# Side-chain replacements in a minibinder against a bacterial MoaD-related protein

The target was the bacterial molybdopterin cofactor biosynthesis MoaD-related C-terminal domain-containing protein.

Target sequence: MENPMRHIVREMRGIPFFLLREYLEELGGKAVSDDRVEGSGWSVRLTRMEPFRLGSLSVGQTCLEIEIEENQADEFMERFSMKTLRAGA

Starting binder sequence: MSKESMEELRTIINQFNNQIYTIKKMIKSGKYAGKEAFLEEEIDELKKTRDAAIIVLLEEEKRQAAQ

A model of the two together, with the target as the first chain:
Amino acid sequence: MENPMRHIVREMRGIPFFLLREYLEELGGKAVSDDRVEGSGWSVRLTRMEPFRLGSLSVGQTCLEIEIEENQADEFMERFSMKTLRAGA
Amino acid sequence: MSKESMEELRTIINQFNNQIYTIKKMIKSGKYAGKEAFLEEEIDELKKTRDAAIIVLLEEEKRQAAQ
Repeated sequence: MENPMRHIVREMRGIPFFLLREYLEELGGKAVSDDRVEGSGWSVRLTRMEPFRLGSLSVGQTCLEIEIEENQADEFMERFSMKTLRAGA
Repeated sequence: MSKESMEELRTIINQFNNQIYTIKKMIKSGKYAGKEAFLEEEIDELKKTRDAAIIVLLEEEKRQAAQ
């Protein structure tokens, strides 16, 4: 039987599109197109969103749609969060 | 602007600084030879957005202090 898959959606504010791809490649992914990175047991589609506005400031947003094997999802998301949130500290 | 929005501005400014630092390290590493001009352009864009965020924050702080 194939492992069950989890679908996760994240909206990432203020991180350049190319850097999000870099983080995913550091987690073992390979960019298979401009907007898709695939790794062993996971796939992420990146979609540019309307900018987020904060007062007169406008910052970019990227939506990540993650399909990932249930058995690695928690570890993957923890590692990804460390790259995006902790590195931003 | 609300206190929550100003806190988000401070967080975003910190995130931009860390992203700029990260890209500078990517350039220094030599791992991205041939892509340095692109990465420098991305740094410049991040700096512009960060500087705009700082201006927004400072102007709002002045507005609230004048109250």

All structures and effects described here came from computation, and none was measured in an experiment.

## 1. T to F at position 49

The first variant replaced T49, in helix 2 of the binder, with phenylalanine. The threonine had only grazed target L57, S58 and V59.

This variant was predicted to bind the target worse than the starting design, which stayed as the baseline. It could not be placed on the target with confidence, so its contacts were unknown. One possibility was that the ring needed more room than this spot offered.

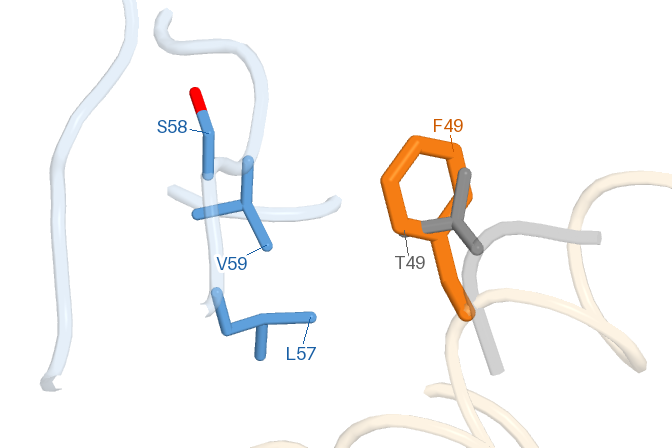
T to F at position 49 beside target L57, S58 and V59, with the old side chain gray, the new one orange and target residues blue. Only one of the repeated predictions is pictured each time, with dashes for its possible hydrogen bonds; some don't hold up in repeat predictions, and the text doesn't count them.

## 2. Y to K at position 32

Binder Y32, in the loop between the helices, was replaced with lysine. The tyrosine had made a hydrogen bond to target E22.

The replacement improved predicted binding and entered the baseline. K32 formed a salt bridge with the same glutamate. A flexible, positively charged side chain plausibly suited this acidic part of the target, although that did not make lysine the only workable choice.

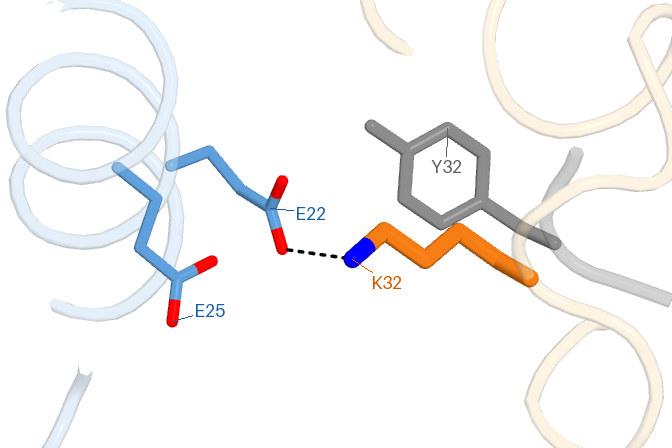
Y to K at position 32, with target E22 and E25.

## 3. E to I at position 8, T to E at 22, E to W at 42

In binder helix 1, E8 had formed a salt bridge with target R13 and rested against F52 and L54, while T22 had brushed target L19. In helix 2, E42 had leaned on target F18.

Against the baseline, the combination bound worse in the prediction and was dropped. Binder I8 kept only target F52, the new binder E22 paired with target R86, and W42 covered target P16 and F18. Binder S5 and I12 gained packing, while Q19 lost its contact with target I15. Losing the salt bridge to R13 may have outweighed the gains, but the replacements were not tested separately.

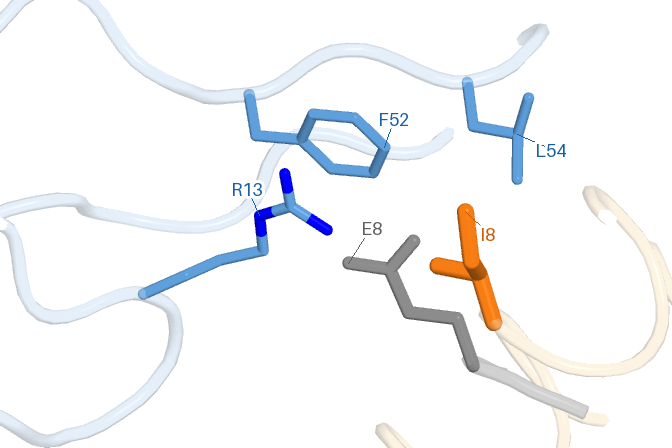
E to I at position 8, with target R13, F52 and L54.

## 4. M to H at position 26

Binder M26, near the end of helix 1, had lain against target E22 and was replaced with histidine.

The histidine variant was predicted to bind far worse, leaving the baseline unchanged. No reliable bound arrangement emerged to explain the loss. A short, polar ring may have been a poor substitute for the flexible, nonpolar chain of methionine.

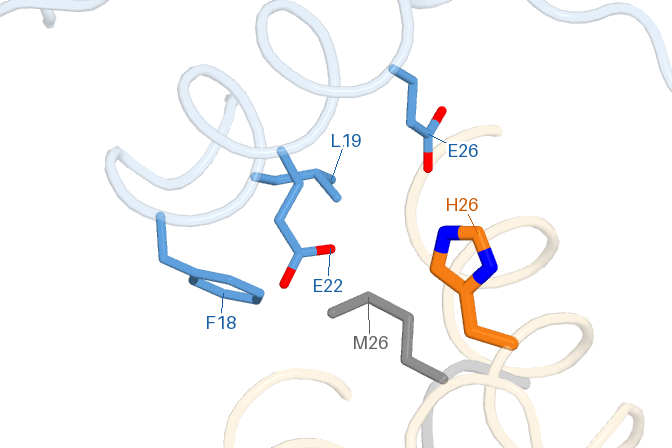
M to H at position 26, with target F18, L19, E22 and E26.

## 5. E to H at position 8, Q to R at 15, A to I at 53

Binder E8 had paired with target R13 and contacted F52 and L54. Further along helix 1, Q15 had only skimmed target R13 and T84, and A53 in helix 2 had sat against target L57.

These replacements greatly weakened predicted binding and were not kept. The complex was too uncertain to read contacts from. On chemical grounds, removing an acid and adding an arginine near target R13 could have turned attraction into repulsion, and isoleucine could have crowded target L57.

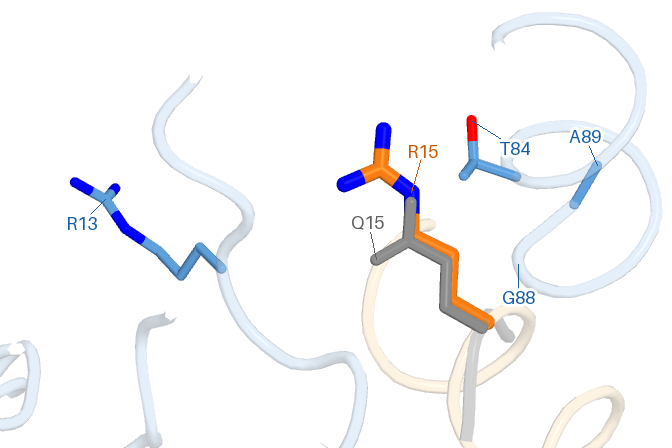
Q to R at position 15, with target R13, T84, G88 and A89.

## 6. M to R at position 26

Here arginine took the place of binder M26, the helix 1 residue that had rested on target E22.

Versus the baseline, this variant was computed to bind far worse, so methionine stayed. Yet R26 formed salt bridges with target E22 and E26, and those contacts did not explain the result. Since histidine also fared badly, the position seemed to need methionine's nonpolar packing. Shielding a charged group from water can cost more than its salt bridges repay.

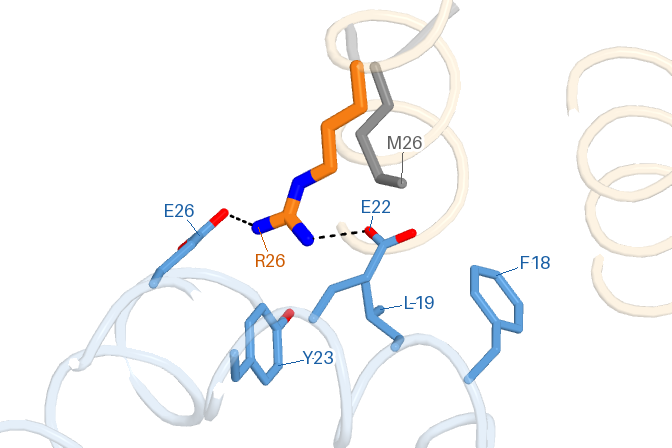
M to R at position 26, with target F18, L19, E22, Y23 and E26.

## 7. L to F at position 9, F to E at 16, L to V at 46

In binder helix 1, L9 had contacted target L54 and F16 had lain over target G14. L46, in helix 2, had packed against target P16.

The variant bound the target far worse, according to the prediction, and was set aside. Binder F9 reached target L54 and L57, and I12 also picked up L57, but binder E16 and V46 hardly reached their former partners. The likely cost was thinner nonpolar cover over target G14 and P16, though no single replacement could be blamed.

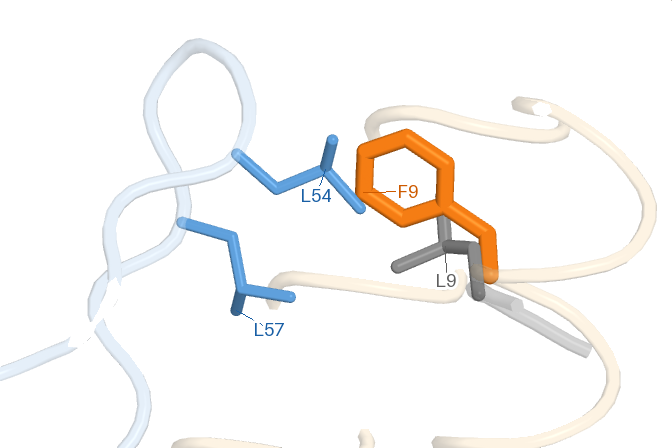
L to F at position 9, with target L54 and L57.

## 8. S to T at position 5, L to K at 9, V to R at 56

Binder S5 and L9, early in helix 1, had both faced target L54, the serine loosely and the leucine snugly. V56 in helix 2 had made slight contact with target S56.

Together the replacements sharply weakened modelled binding, and the baseline stood. No dependable binding mode was found. Placing long, charged side chains beside a target loop that carries L54 and L57 may have spoiled a hydrophobic patch, but their separate effects were unknown.

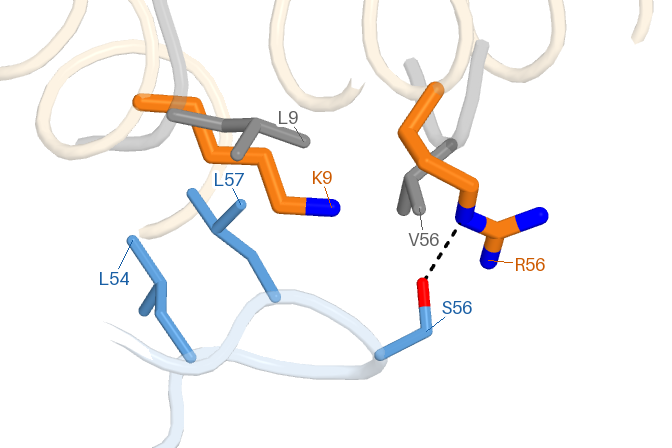
L to K at position 9 and V to R at position 56, with target L54, S56 and L57.

## 9. F to L at position 16

Binder F16, which had covered target G14 from the middle of helix 1, became leucine.

Compared with the baseline, this variant was expected to bind about equally well, and phenylalanine was retained. L16 still covered G14, and binder I12 gained packing against target F52 and V59. Binder Q19 traded its hydrogen bond to the backbone of target G14 for one to target Y23. An aromatic ring therefore seemed dispensable when another sizeable hydrophobic side chain filled the space.

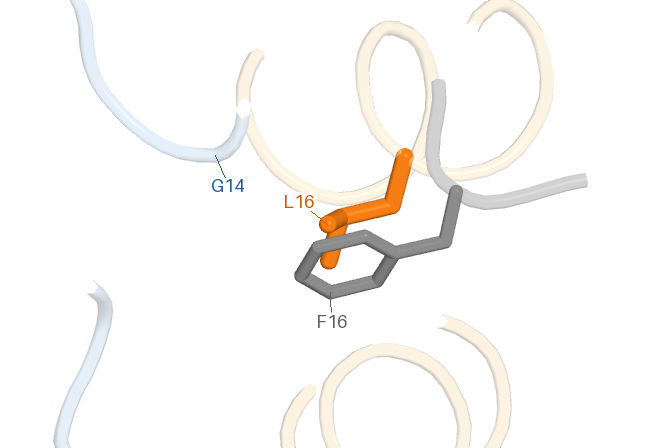
F to L at position 16, with target G14.

## 10. K to E at position 32

This replacement reversed the charge of binder K32, the loop residue that had formed a salt bridge with target E22.

The glutamate variant was predicted to bind worse and was discarded. Binder E32 put a negative charge close to target E22, so repulsion in place of attraction was the likely reason.

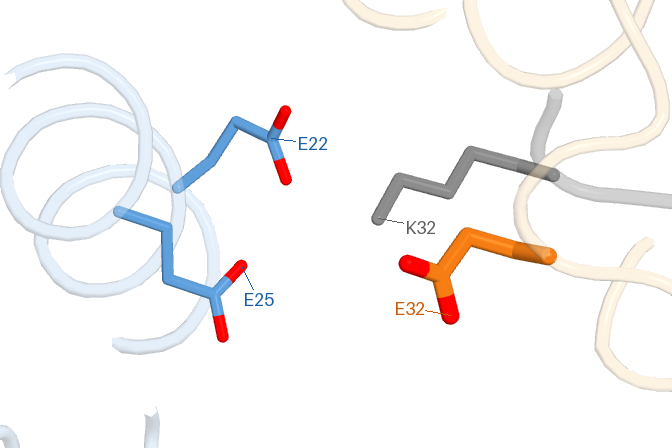
K to E at position 32, with target E22 and E25.

## 11. K to M at position 32

Binder K32, still paired with target E22 in the baseline, was replaced with methionine, which is similarly flexible but uncharged.

The replacement had essentially no effect on predicted binding, so lysine remained. M32 settled against target F18, while neighbouring binder K31 formed salt bridges with target E22 and E26. The loop apparently compensated, with one residue supplying packing and the other taking over the charge pairing.

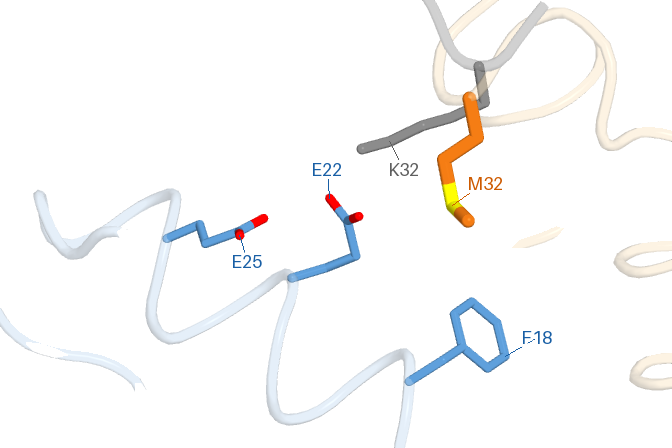
K to M at position 32, with target F18, E22 and E25.

## 12. S to D at position 5, T to V at 22, E to Q at 42

In binder helix 1, S5 and T22 had lightly touched target L54 and L19, respectively. E42 in helix 2 had rested against target F18.

Versus the baseline, this combination was predicted to bind better, and all three replacements were carried forward. Binder D5 now packed against target L54, V22 grazed target L19 and Y23, and Q42 kept the contact with F18. Valine and glutamine roughly preserved shape while removing a hydroxyl and a charge, which may have suited the nonpolar surface around target F18 and L19. The gain could equally have come from position 5.

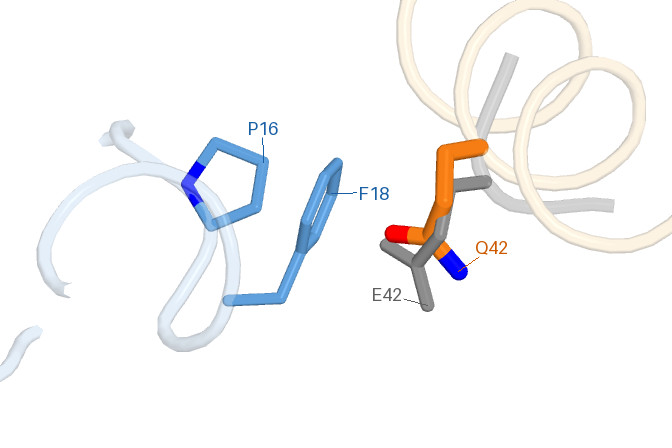
E to Q at position 42, with target P16 and F18.

## 13. K to Y at position 32

On the updated baseline, binder K32, the salt-bridge partner of target E22, was changed back to the original tyrosine.

The tyrosine variant bound about equally in the prediction, and the baseline kept lysine. Y32 both hydrogen-bonded to target E22 and packed against it. That added packing may have offset the missing charge, suggesting that the earlier advantage of lysine depended on the surrounding sequence.

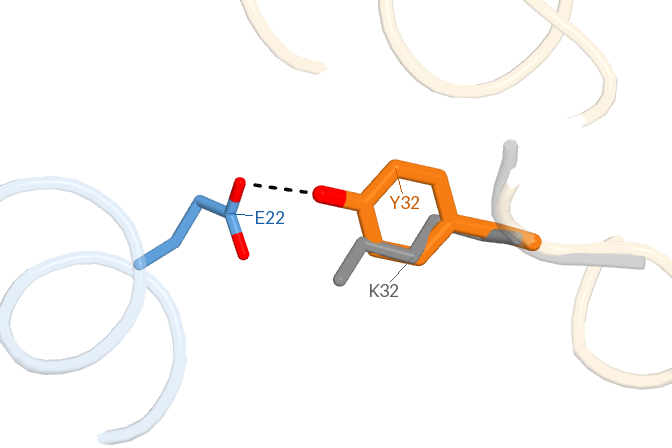
K to Y at position 32, with target E22.

## 14. E to K at position 8, N to Q at 18, T to W at 49

In this baseline, binder E8 had paired with target R13 and touched L54, while N18, also in helix 1, had packed against target L85. T49 in helix 2 had skimmed target L57 and S58.

The replacements weakened computed binding by a wide margin and were left out. The binder's position was too uncertain to assign contacts. Lysine may have repelled target R13, and tryptophan repeated the kind of bulk that had fared poorly at position 49, but neither was tested alone.

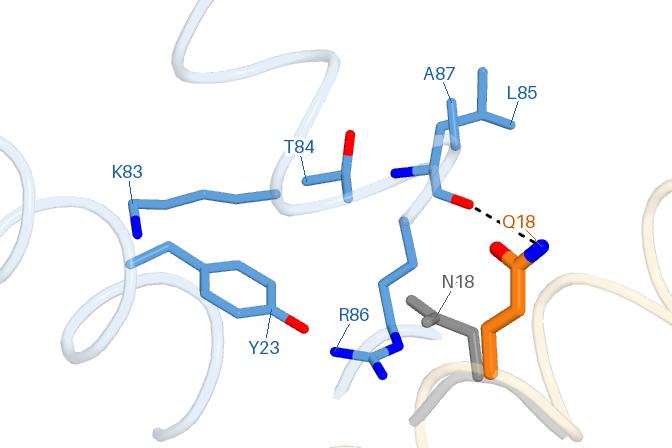
N to Q at position 18, with target Y23, K83, T84, L85, R86 and A87.

## 15. V to I at position 56

Binder V56, in helix 2, had only just reached target S56. Isoleucine lengthened it by one carbon.

Against the baseline, this variant was predicted to bind far better and became the new baseline. I56 made only light contact with target L54, S56 and L57, but helix 1 engaged differently. Binder E8 gained a salt bridge to target R86 while leaving L54, T11 packed against R86, and Q15 hydrogen-bonded to the backbone of target R13. The local contacts hardly explained so large a gain, so the longer side chain may have worked by subtly reseating the binder.

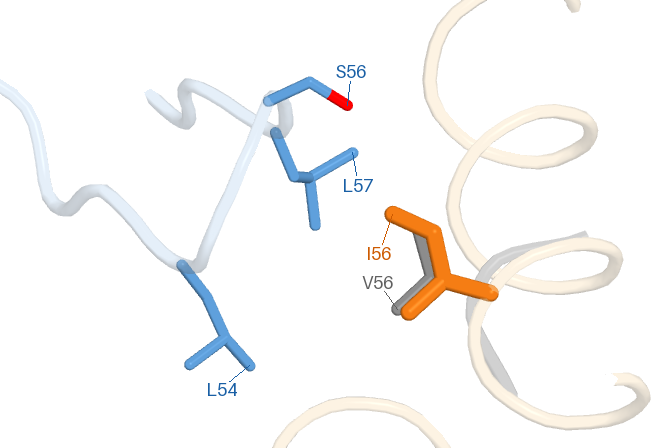
V to I at position 56, with target L54, S56 and L57.

## 16. I to F at position 12, N to Q at 14, Q to Y at 42

In binder helix 1, I12 had nestled against target F52 and V59, and N14 had brushed target G88. Q42 in helix 2 had contacted target F18.

This variant was expected to bind the target far worse and was not adopted. F12 added contacts with target R13 and G14, Y42 added target P16, and Q14 had no consistent partner. Binder E8 regained target L54, but F16 lost target V59. The larger rings may have disturbed an already close fit despite touching more of the target, although the individual effects were unresolved.

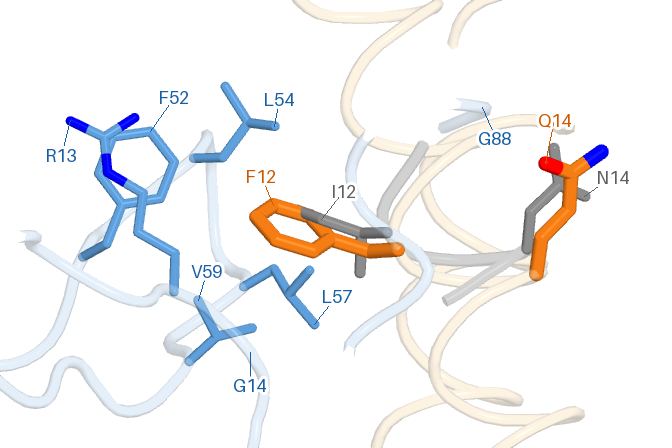
I to F at position 12 and N to Q at position 14, with target R13, G14, F52, L54, L57, V59 and G88.

## 17. E to D at position 8

Binder E8 had formed salt bridges with target R13 and R86 and packed against R13 and F52. Aspartate offered the same charge on a shorter side chain.

The replacement weakened predicted binding, so glutamate stayed. D8 kept the salt bridge to R13 and the contact with F52, but neither it nor binder T11 held on to target R86. Reach therefore seemed to matter here as well as charge.

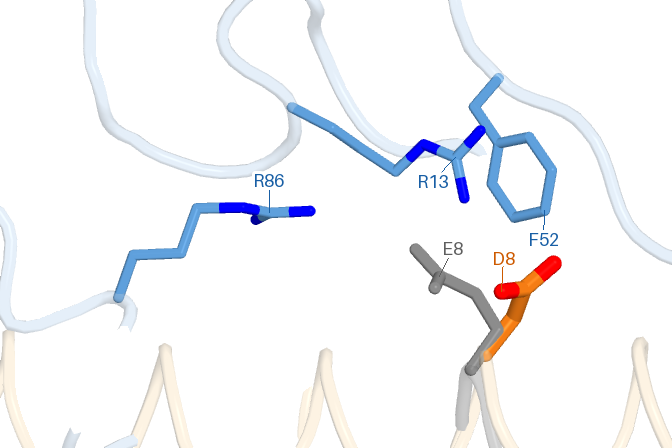
E to D at position 8, with target R13, F52 and R86.

## The best design and what the predictions favored

Variant 15 was the best overall and was predicted to bind far better than the starting design. It carried S to D at position 5, T to V at 22, Y to K at 32, E to Q at 42 and V to I at 56.

Final binder sequence: MSKEDMEELRTIINQFNNQIYVIKKMIKSGKKAGKEAFLEEQIDELKKTRDAAIIILLEEEKRQAAQ

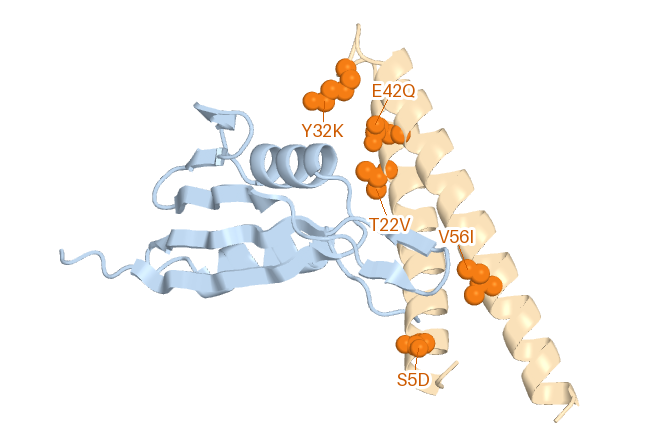
The whole final complex, with the target pale blue, the binder pale orange and the side chains that differ from the start as orange spheres.

In binder helix 1, the predictions favored glutamate at position 8, long enough to reach target R13 and R86. Hydrophobic residues followed: L9 against target L54, I12 against target F52 and V59, and phenylalanine or leucine at 16 over target G14. Binder Q15 and Q19 supplied hydrogen bonds to the target backbone.

Target F18 was surrounded by binder I23, F38, L39 and Q42, while binder L46 and A53 covered target P16 and L57. Isoleucine was strongly preferred to valine at binder position 56, whereas D5, V22 and Q42 were supported only as a group. Near target E22, the predictions favored methionine at binder position 26 and accepted lysine, methionine or, in the later baseline, tyrosine at 32.

The predictions argued against aspartate at binder position 8, histidine or arginine at 26, glutamate at 32 and phenylalanine at 49. With less certainty about the cause, they also disfavored combinations that removed the acid at 8, put charges at 9, 16 or 56, or added aromatic bulk at 12 or 42.